Designing an antibody against a DUF4268 domain-containing protein

How does an antibody grip a surface where charged and oily groups lie side by side? This site on a DUF4268 domain-containing protein mixes glutamates and an arginine with aliphatic and aromatic side chains. Covering nonpolar groups is generally favorable, but taking water away from a charge is costly unless a partner replaces it. All structures and binding effects here are computed, and none has been tested experimentally.

Target sequence: MSHMPILDSFRHWMQQEQKWLQRSCITTEERKQDDTLCNDDSFEPFIGYIHESKKAIGQVTLWVSRQMEFEVINLATEERLLWTYVEQIEEQEASFKKILEPYFDALQSGDKV

Starting antibody Fv: VH: QVQLQESGPGLVKPSETLSLTCTVSGFTSKIYRIHWVRQAPGKGLEWLGVITASENTYYNTPFTSRLTISVDTSKNQFSLKLSSVTAADTAVYYCARRDLGFSIHWGQGTLVTVSS VL: EIVLTQSPDFQSVTPKEKVTITCRASQSVDVHLHWYQQKPDQSPKLLIKHASQLLSGIPSRFSGSGSGTDFTLTINSLEAEDAATYYCQQDNEYPETFGQGTKLEIK

Modelled complex:
Amino acid sequence: MSHMPILDSFRHWMQQEQKWLQRSCITTEERKQDDTLCNDDSFEPFIGYIHESKKAIGQVTLWVSRQMEFEVINLATEERLLWTYVEQIEEQEASFKKILEPYFDALQSGDKV
Amino acid sequence: QVQLQESGPGLVKPSETLSLTCTVSGFTSKIYRIHWVRQAPGKGLEWLGVITASENTYYNTPFTSRLTISVDTSKNQFSLKLSSVTAADTAVYYCARRDLGFSIHWGQGTLVTVSS
Amino acid sequence: EIVLTQSPDFQSVTPKEKVTITCRASQSVDVHLHWYQQKPDQSPKLLIKHASQLLSGIPSRFSGSGSGTDFTLTINSLEAEDAATYYCQQDNEYPETFGQGTKLEIK
Repeated sequence: MSHMPILDSFRHWMQQEQKWLQRSCITTEERKQDDTLCNDDSFEPFIGYIHESKKAIGQVTLWVSRQMEFEVINLATEERLLWTYVEQIEEQEASFKKILEPYFDALQSGDKV
Repeated sequence: QVQLQESGPGLVKPSETLSLTCTVSGFTSKIYRIHWVRQAPGKGLEWLGVITASENTYYNTPFTSRLTISVDTSKNQFSLKLSSVTAADTAVYYCARRDLGFSIHWGQGTLVTVSS
Repeated sequence: EIVLTQSPDFQSVTPKEKVTITCRASQSVDVHLHWYQQKPDQSPKLLIKHASQLLSGIPSRFSGSGSGTDFTLTINSLEAEDAATYYCQQDNEYPETFGQGTKLEIK
């Protein structure tokens, strides 16, 4: 059993969202954490995803502290479409959907939100 | 992990073209930017330009007529060419890979001296 | 072009003291301002990204604050190993720019 239930909740939620993401032509790739720095006091576990549409690419990172950061850039121009940092998120899956709505909107539109 | 190594001749004659290569390894992200930054001896950092994964280039204004940044995808190598060099172009040249979320990895830098 | 102006250019500091370095941007960069440390003959090392996000492996005595045009890097209790040159950098727009640098020495 994981000692990081917020990260497990996010992974579970992302799995539930895969059907509509695929229908929207948005691919999902889980980012791997670099373990070479795990002996540092400031090391913090996270789960991250990279999403790609035909128009944009995005990255979302959730840390065990419930901080979340996400960014979307246009694939053709590489202009920053969205950057957001949430200092503390709620653990519920409905919260993930509401928080990430502008992230997925930018991925689909390729426009600033 | 991500490693970058600059290489090229350490000495370049005035009026010639400075040519450097940055070899990037250890990471496979689809989206990245390769930046070139230089630092004249005893001076600050100067941003030169960037090439993106889509091969778009952006150059710092003073260098737009002299600077070319390119990539050779068959060798996973990024190149910087600066034409018509003078002594003012003597510097340590860095390449740096920046990924989303401002994840950045610097090369060790290579000194290029413009002399003779 | 966004000009970043650091203050001070140079400071000689007693160990254990608090050090504050400022960076002022000529126009807003939101939070897209980052701080580097550079020691002689080394590549720049990223300390803080997006104004206030301390990188993994960086001592907690370092902190950053600000948004828009006014930014601050703070070293809460200076250690001898913190003697270095510090740079701010913006990536809000191309061309990206660096501040002129702040050199810290130990008294």

HC and LC mark the antibody's heavy and light chains, and residues are numbered sequentially along each chain. The starting design is our first lead.

Round 1 tries HC L100→I. This CDR-H3 leucine rests against target Q59 and E71, and its backbone hydrogen-bonds to Q59. Is predicted binding better, worse or the same?

Result: Far worse. The variant cannot be placed reliably on the target. Isoleucine branches closer to the backbone, which may spoil the fit.

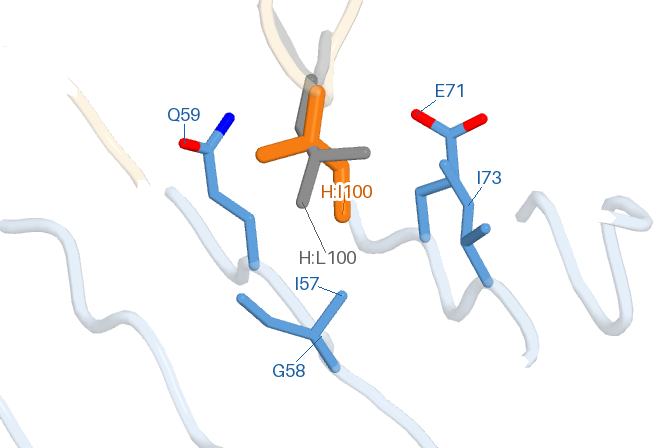
HC L100→I near target Q59 and E71, with the old side chain gray, the new one orange and target residues blue. Only one of the repeated predictions is pictured each time, with dashes for its possible hydrogen bonds; only those that persist from model to model count as bonds in the text.

Round 2 tries HC A53→V/LC S56→T. The alanine grazes target E78, and the serine grazes target S42 and F43. Does this improve modelled binding?

Result: No, it is a large regression. No dependable binding arrangement emerges, and such light original contacts do not explain why.

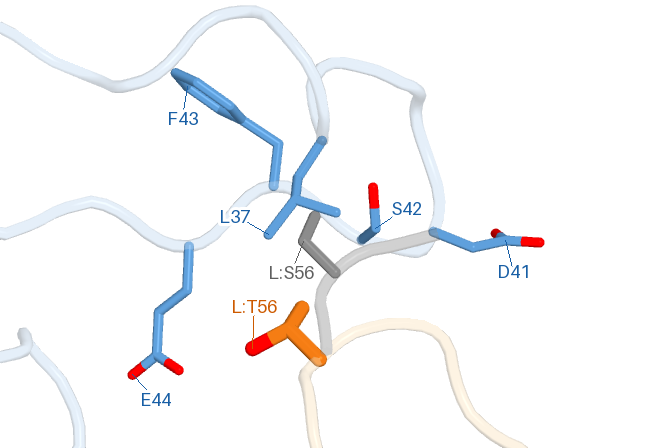
LC S56→T near target S42, F43 and E44.

Round 3 tries HC A53→Y/HC S54→H in CDR-H2. Both old residues brush target E78, and the serine also brushes target L75. Is the pair predicted to strengthen or weaken binding?

Result: Predicted to strengthen it, so this becomes the current lead. HC H54 packs against target L75 and E78, hydrogen-bonding to E78 and the L75 backbone, while HC Y53 hardly reaches E78. The histidine's added reach plausibly helps, though neither edit is tested alone.

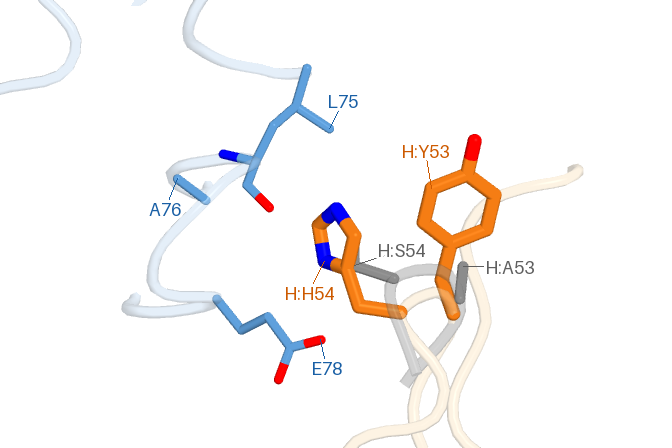
HC A53→Y/HC S54→H near target L75, A76 and E78.

Round 4 tries HC R33→N/HC L100→G. The CDR-H1 arginine hydrogen-bonds to the target E78 backbone. The leucine lies against target I57, Q59 and I73. How would binding shift?

Result: It would likely weaken greatly, and the model finds no reliable placement. Both side chains shorten, probably giving up their contacts, and glycine may also loosen the loop.

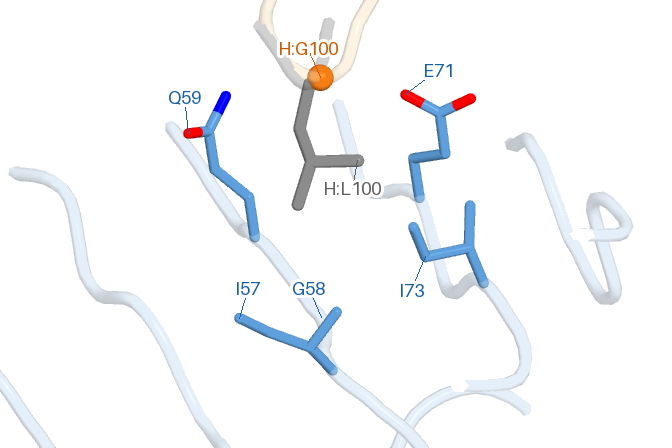
HC L100→G laid onto the earlier pose, near target I57, Q59 and I73.

Round 5 tries LC Q53→V. This CDR-L2 glutamine leans on target Y85. Is the variant worth synthesizing for tighter binding?

Result: Yes, likely. Predicted binding improves, and it becomes the current lead. Valine touches both target W83 and Y85, although LC H50 loses its hydrogen bond to target E69. A compact nonpolar group appears to suit these aromatic rings.

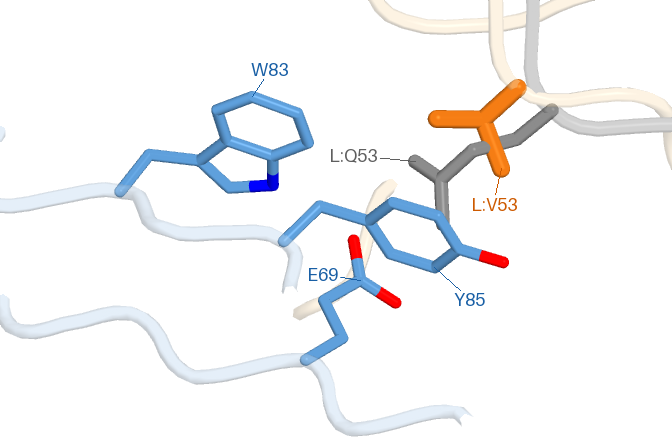
LC Q53→V near target E69, W83 and Y85.

Round 6 tries LC S56→I. This CDR-L2 serine only skims target S42. Is the variant expected to bind less well than the current lead?

Result: No, about as well, and the lead stays. Isoleucine meets target S42, E44 and W63, so extra contact need not bring a predicted gain.

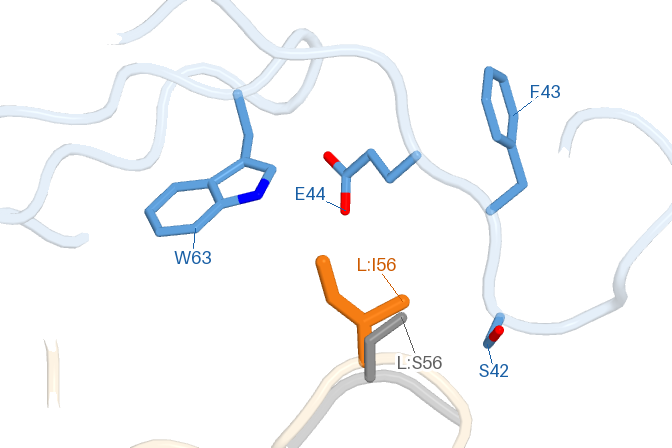
LC S56→I near target S42, E44 and W63.

Round 7 tries HC I31→K/HC L100→Q. The CDR-H1 isoleucine rests on target I57, and the leucine on target Q59 and I73. Is predicted binding better, worse or the same?

Result: Far worse, with no trustworthy model of the complex. Polar replacements may sit poorly against the target's isoleucines, but either edit could be responsible.

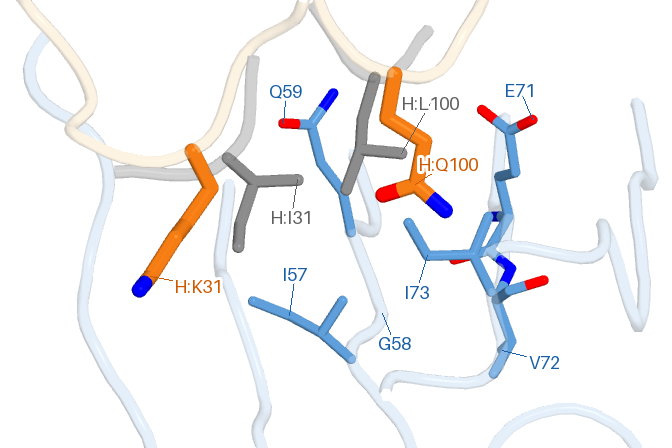
HC I31→K/HC L100→Q laid onto the earlier pose, near target I57, Q59 and I73.

Round 8 tries LC V31→M/LC D91→W. The CDR-L1 valine contacts target W83, and the CDR-L3 aspartate forms a salt bridge with target R80. Does this improve modelled binding?

Result: No, it is a large regression, leaving the antibody's position uncertain. Tryptophan adds bulk and cannot balance the arginine's charge, a plausible cause, though methionine may contribute.

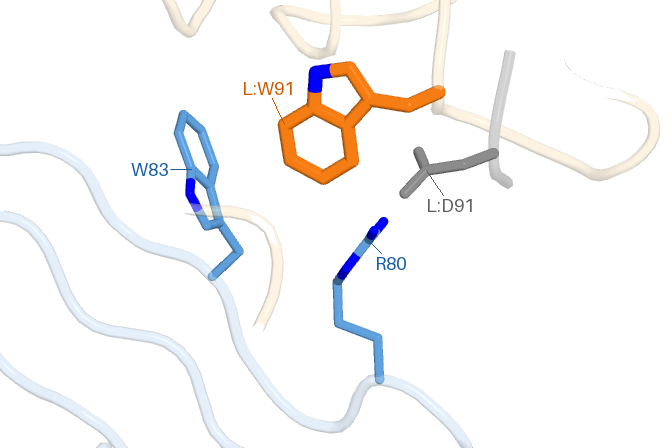
LC D91→W near target R80 and W83.

Round 9 tries HC H54→Y/LC V53→I. The histidine hydrogen-bonds to target E78 and the L75 backbone, while the valine touches target W83 and Y85. Is the pair predicted to strengthen or weaken binding?

Result: Neither; predicted binding stays about the same, and the lead is kept. Tyrosine trades the hydrogen bonds for packing against target L75, and isoleucine retains both aromatic contacts. Those bonds therefore seem replaceable.

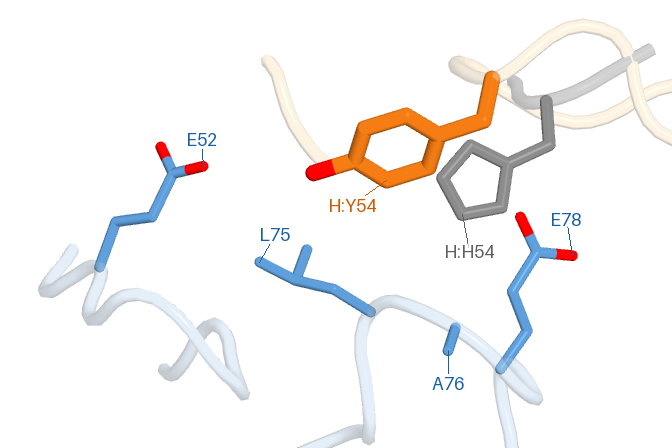
HC H54→Y near target L75 and E78.

Round 10 tries HC N56→K/HC G101→R. The CDR-H2 asparagine hydrogen-bonds to target E78, and the CDR-H3 glycine's backbone to target E71. How would binding shift?

Result: It would likely weaken greatly. Lysine forms a salt bridge with target E78 and arginine with target E44, also reaching W63, Q67, E69 and Y85. However, the antibody now sits differently, and the new charge pairs apparently cannot make up for the old fit.

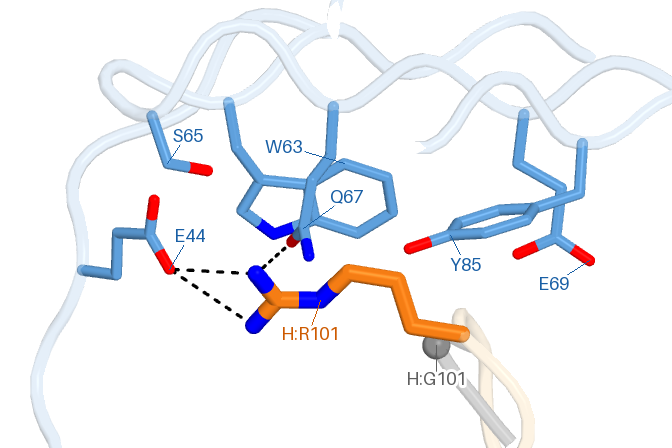
HC G101→R near target E44, W63 and Q67, with the old binder laid onto the new pose.

Round 11 tries HC L100→Q/LC V53→W. The leucine contacts target Q59 and I73, and the valine target W83 and Y85. Is this worth synthesizing for tighter binding?

Result: No, it is predicted to bind far worse. Glutamine scarcely meets target Q59 and E71, while tryptophan leaves target W83 and lies against W63, Q67, E69 and Y85. Hydrogen bonds to target E78 and W83 disappear elsewhere. Losing leucine probably matters again, though tryptophan's bulk may too.

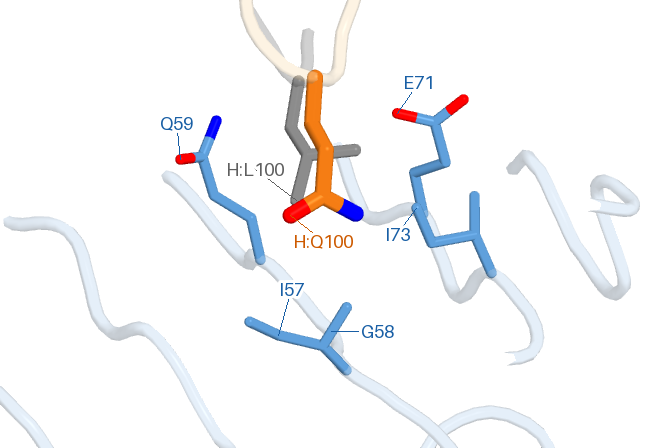
HC L100→Q near target Q59, E71 and I73.

Round 12 tries HC G101→D/LC D91→E. The glycine's backbone bonds to target E71, and the aspartate pairs with target R80. Is the variant expected to bind less well than the current lead?

Result: Yes, less well. Both interactions survive and HC D101 hydrogen-bonds to target Q59, but HC L100 loses its bond to Q59 and HC Y58 its bond to target E78. An added acid near the target's glutamates may be unfavorable.

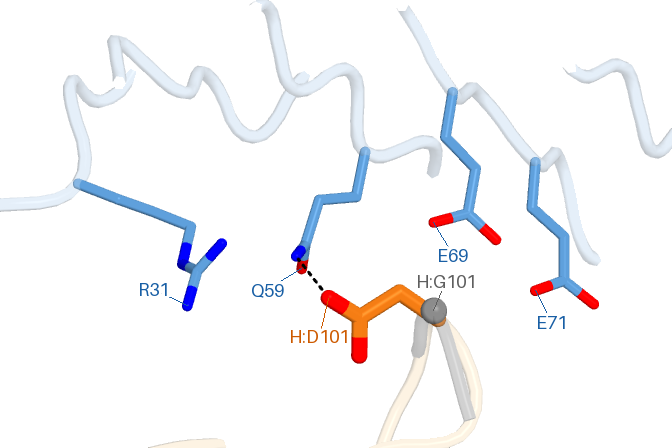
HC G101→D near target Q59, E69 and E71.

Round 13 tries HC Y58→W/LC V31→Y. The CDR-H2 tyrosine hydrogen-bonds to target E78, and the valine rests on target W83. Is predicted binding better, worse or the same?

Result: Far worse. HC W58 only grazes target E78 and LC Y31 makes no lasting contact, although HC R33 gains a salt bridge with E78. The larger side chains may fit neither place.

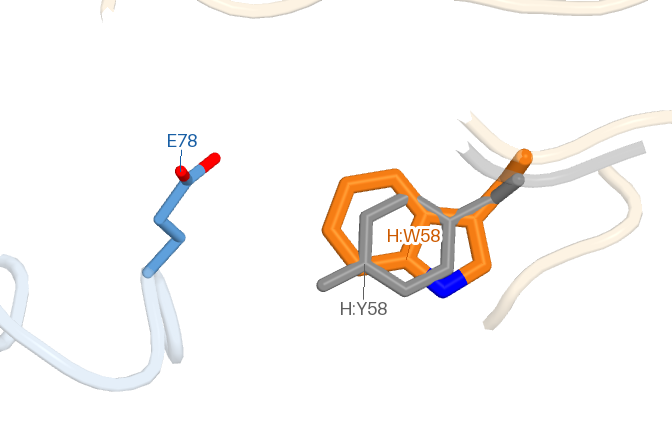
HC Y58→W near target E78.

Round 14 tries HC Y53→I/HC Y58→F. The first tyrosine brushes target I73, L75 and E78, and the second hydrogen-bonds to E78. Does this improve modelled binding?

Result: No, it is a regression. Isoleucine just skims target E78, phenylalanine makes no steady contact, and HC N56 also loses its bond to E78. The missing hydroxyl at HC 58 may matter, though its effect is not isolated.

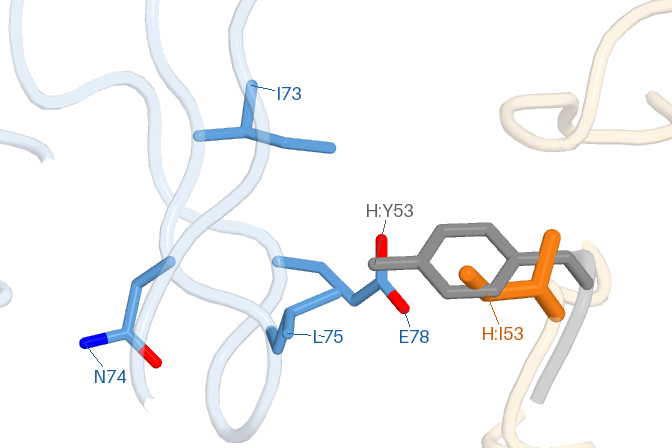
HC Y53→I near target I73, L75 and E78.

Round 15 tries HC I31→S/HC G101→L. The isoleucine touches target I57, and the glycine's backbone bonds to target E71. Is the pair predicted to strengthen or weaken binding?

Result: Predicted to strengthen it, making this the current lead. Serine still touches target I57. HC L101 keeps the backbone bond and spreads over target Q59, E69, F70 and E71, while HC L100 gains contact with target G58 and loses its bond to Q59. Filling space without adding charge plausibly helps, though serine may share the credit.

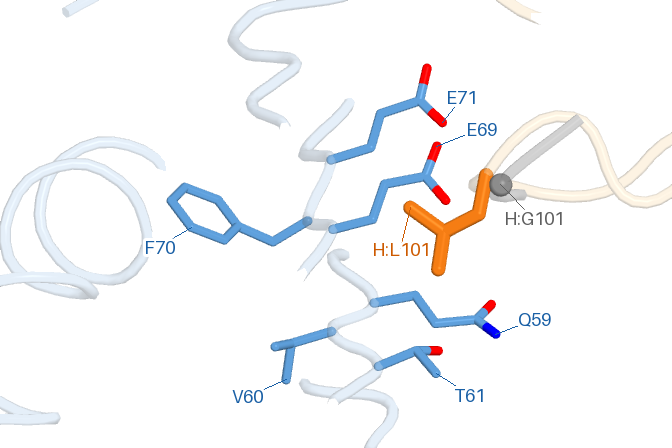
HC G101→L near target Q59, E69, F70 and E71.

The best design overall carries HC I31→S/HC A53→Y/HC S54→H/HC G101→L/LC Q53→V and is predicted to bind far better than the start.

Final sequence: VH: QVQLQESGPGLVKPSETLSLTCTVSGFTSKSYRIHWVRQAPGKGLEWLGVITYHENTYYNTPFTSRLTISVDTSKNQFSLKLSSVTAADTAVYYCARRDLLFSIHWGQGTLVTVSS VL: EIVLTQSPDFQSVTPKEKVTITCRASQSVDVHLHWYQQKPDQSPKLLIKHASVLLSGIPSRFSGSGSGTDFTLTINSLEAEDAATYYCQQDNEYPETFGQGTKLEIK

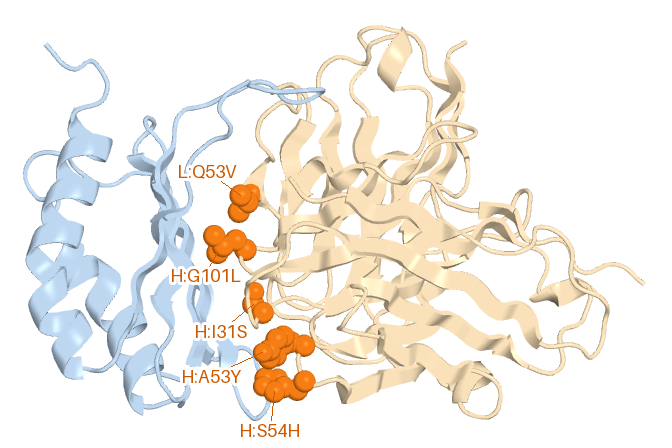
The final complex, with the target pale blue, the antibody pale orange and the changed side chains as orange spheres.

What does this target want? The predictions favor leucines at HC 100 and 101 across the strands bearing target Q59 and E71, and modest aliphatic side chains at LC 31 and 53 against target W83, with LC 53 also covering Y85. They favor hydrogen-bond donors around target E78, including HC R33, T52, N56 and probably Y58, and a ring such as histidine or tyrosine at HC 54 beside target L75. Salt bridges complete the modelled interface: HC K30 with target E52, LC K49 with target E69, and LC D91 with target R80.

The predictions discourage replacing HC L100, putting either charge at HC 101, and adding bulky rings at LC 31, 53 or 91, although most of these warnings rest on paired edits.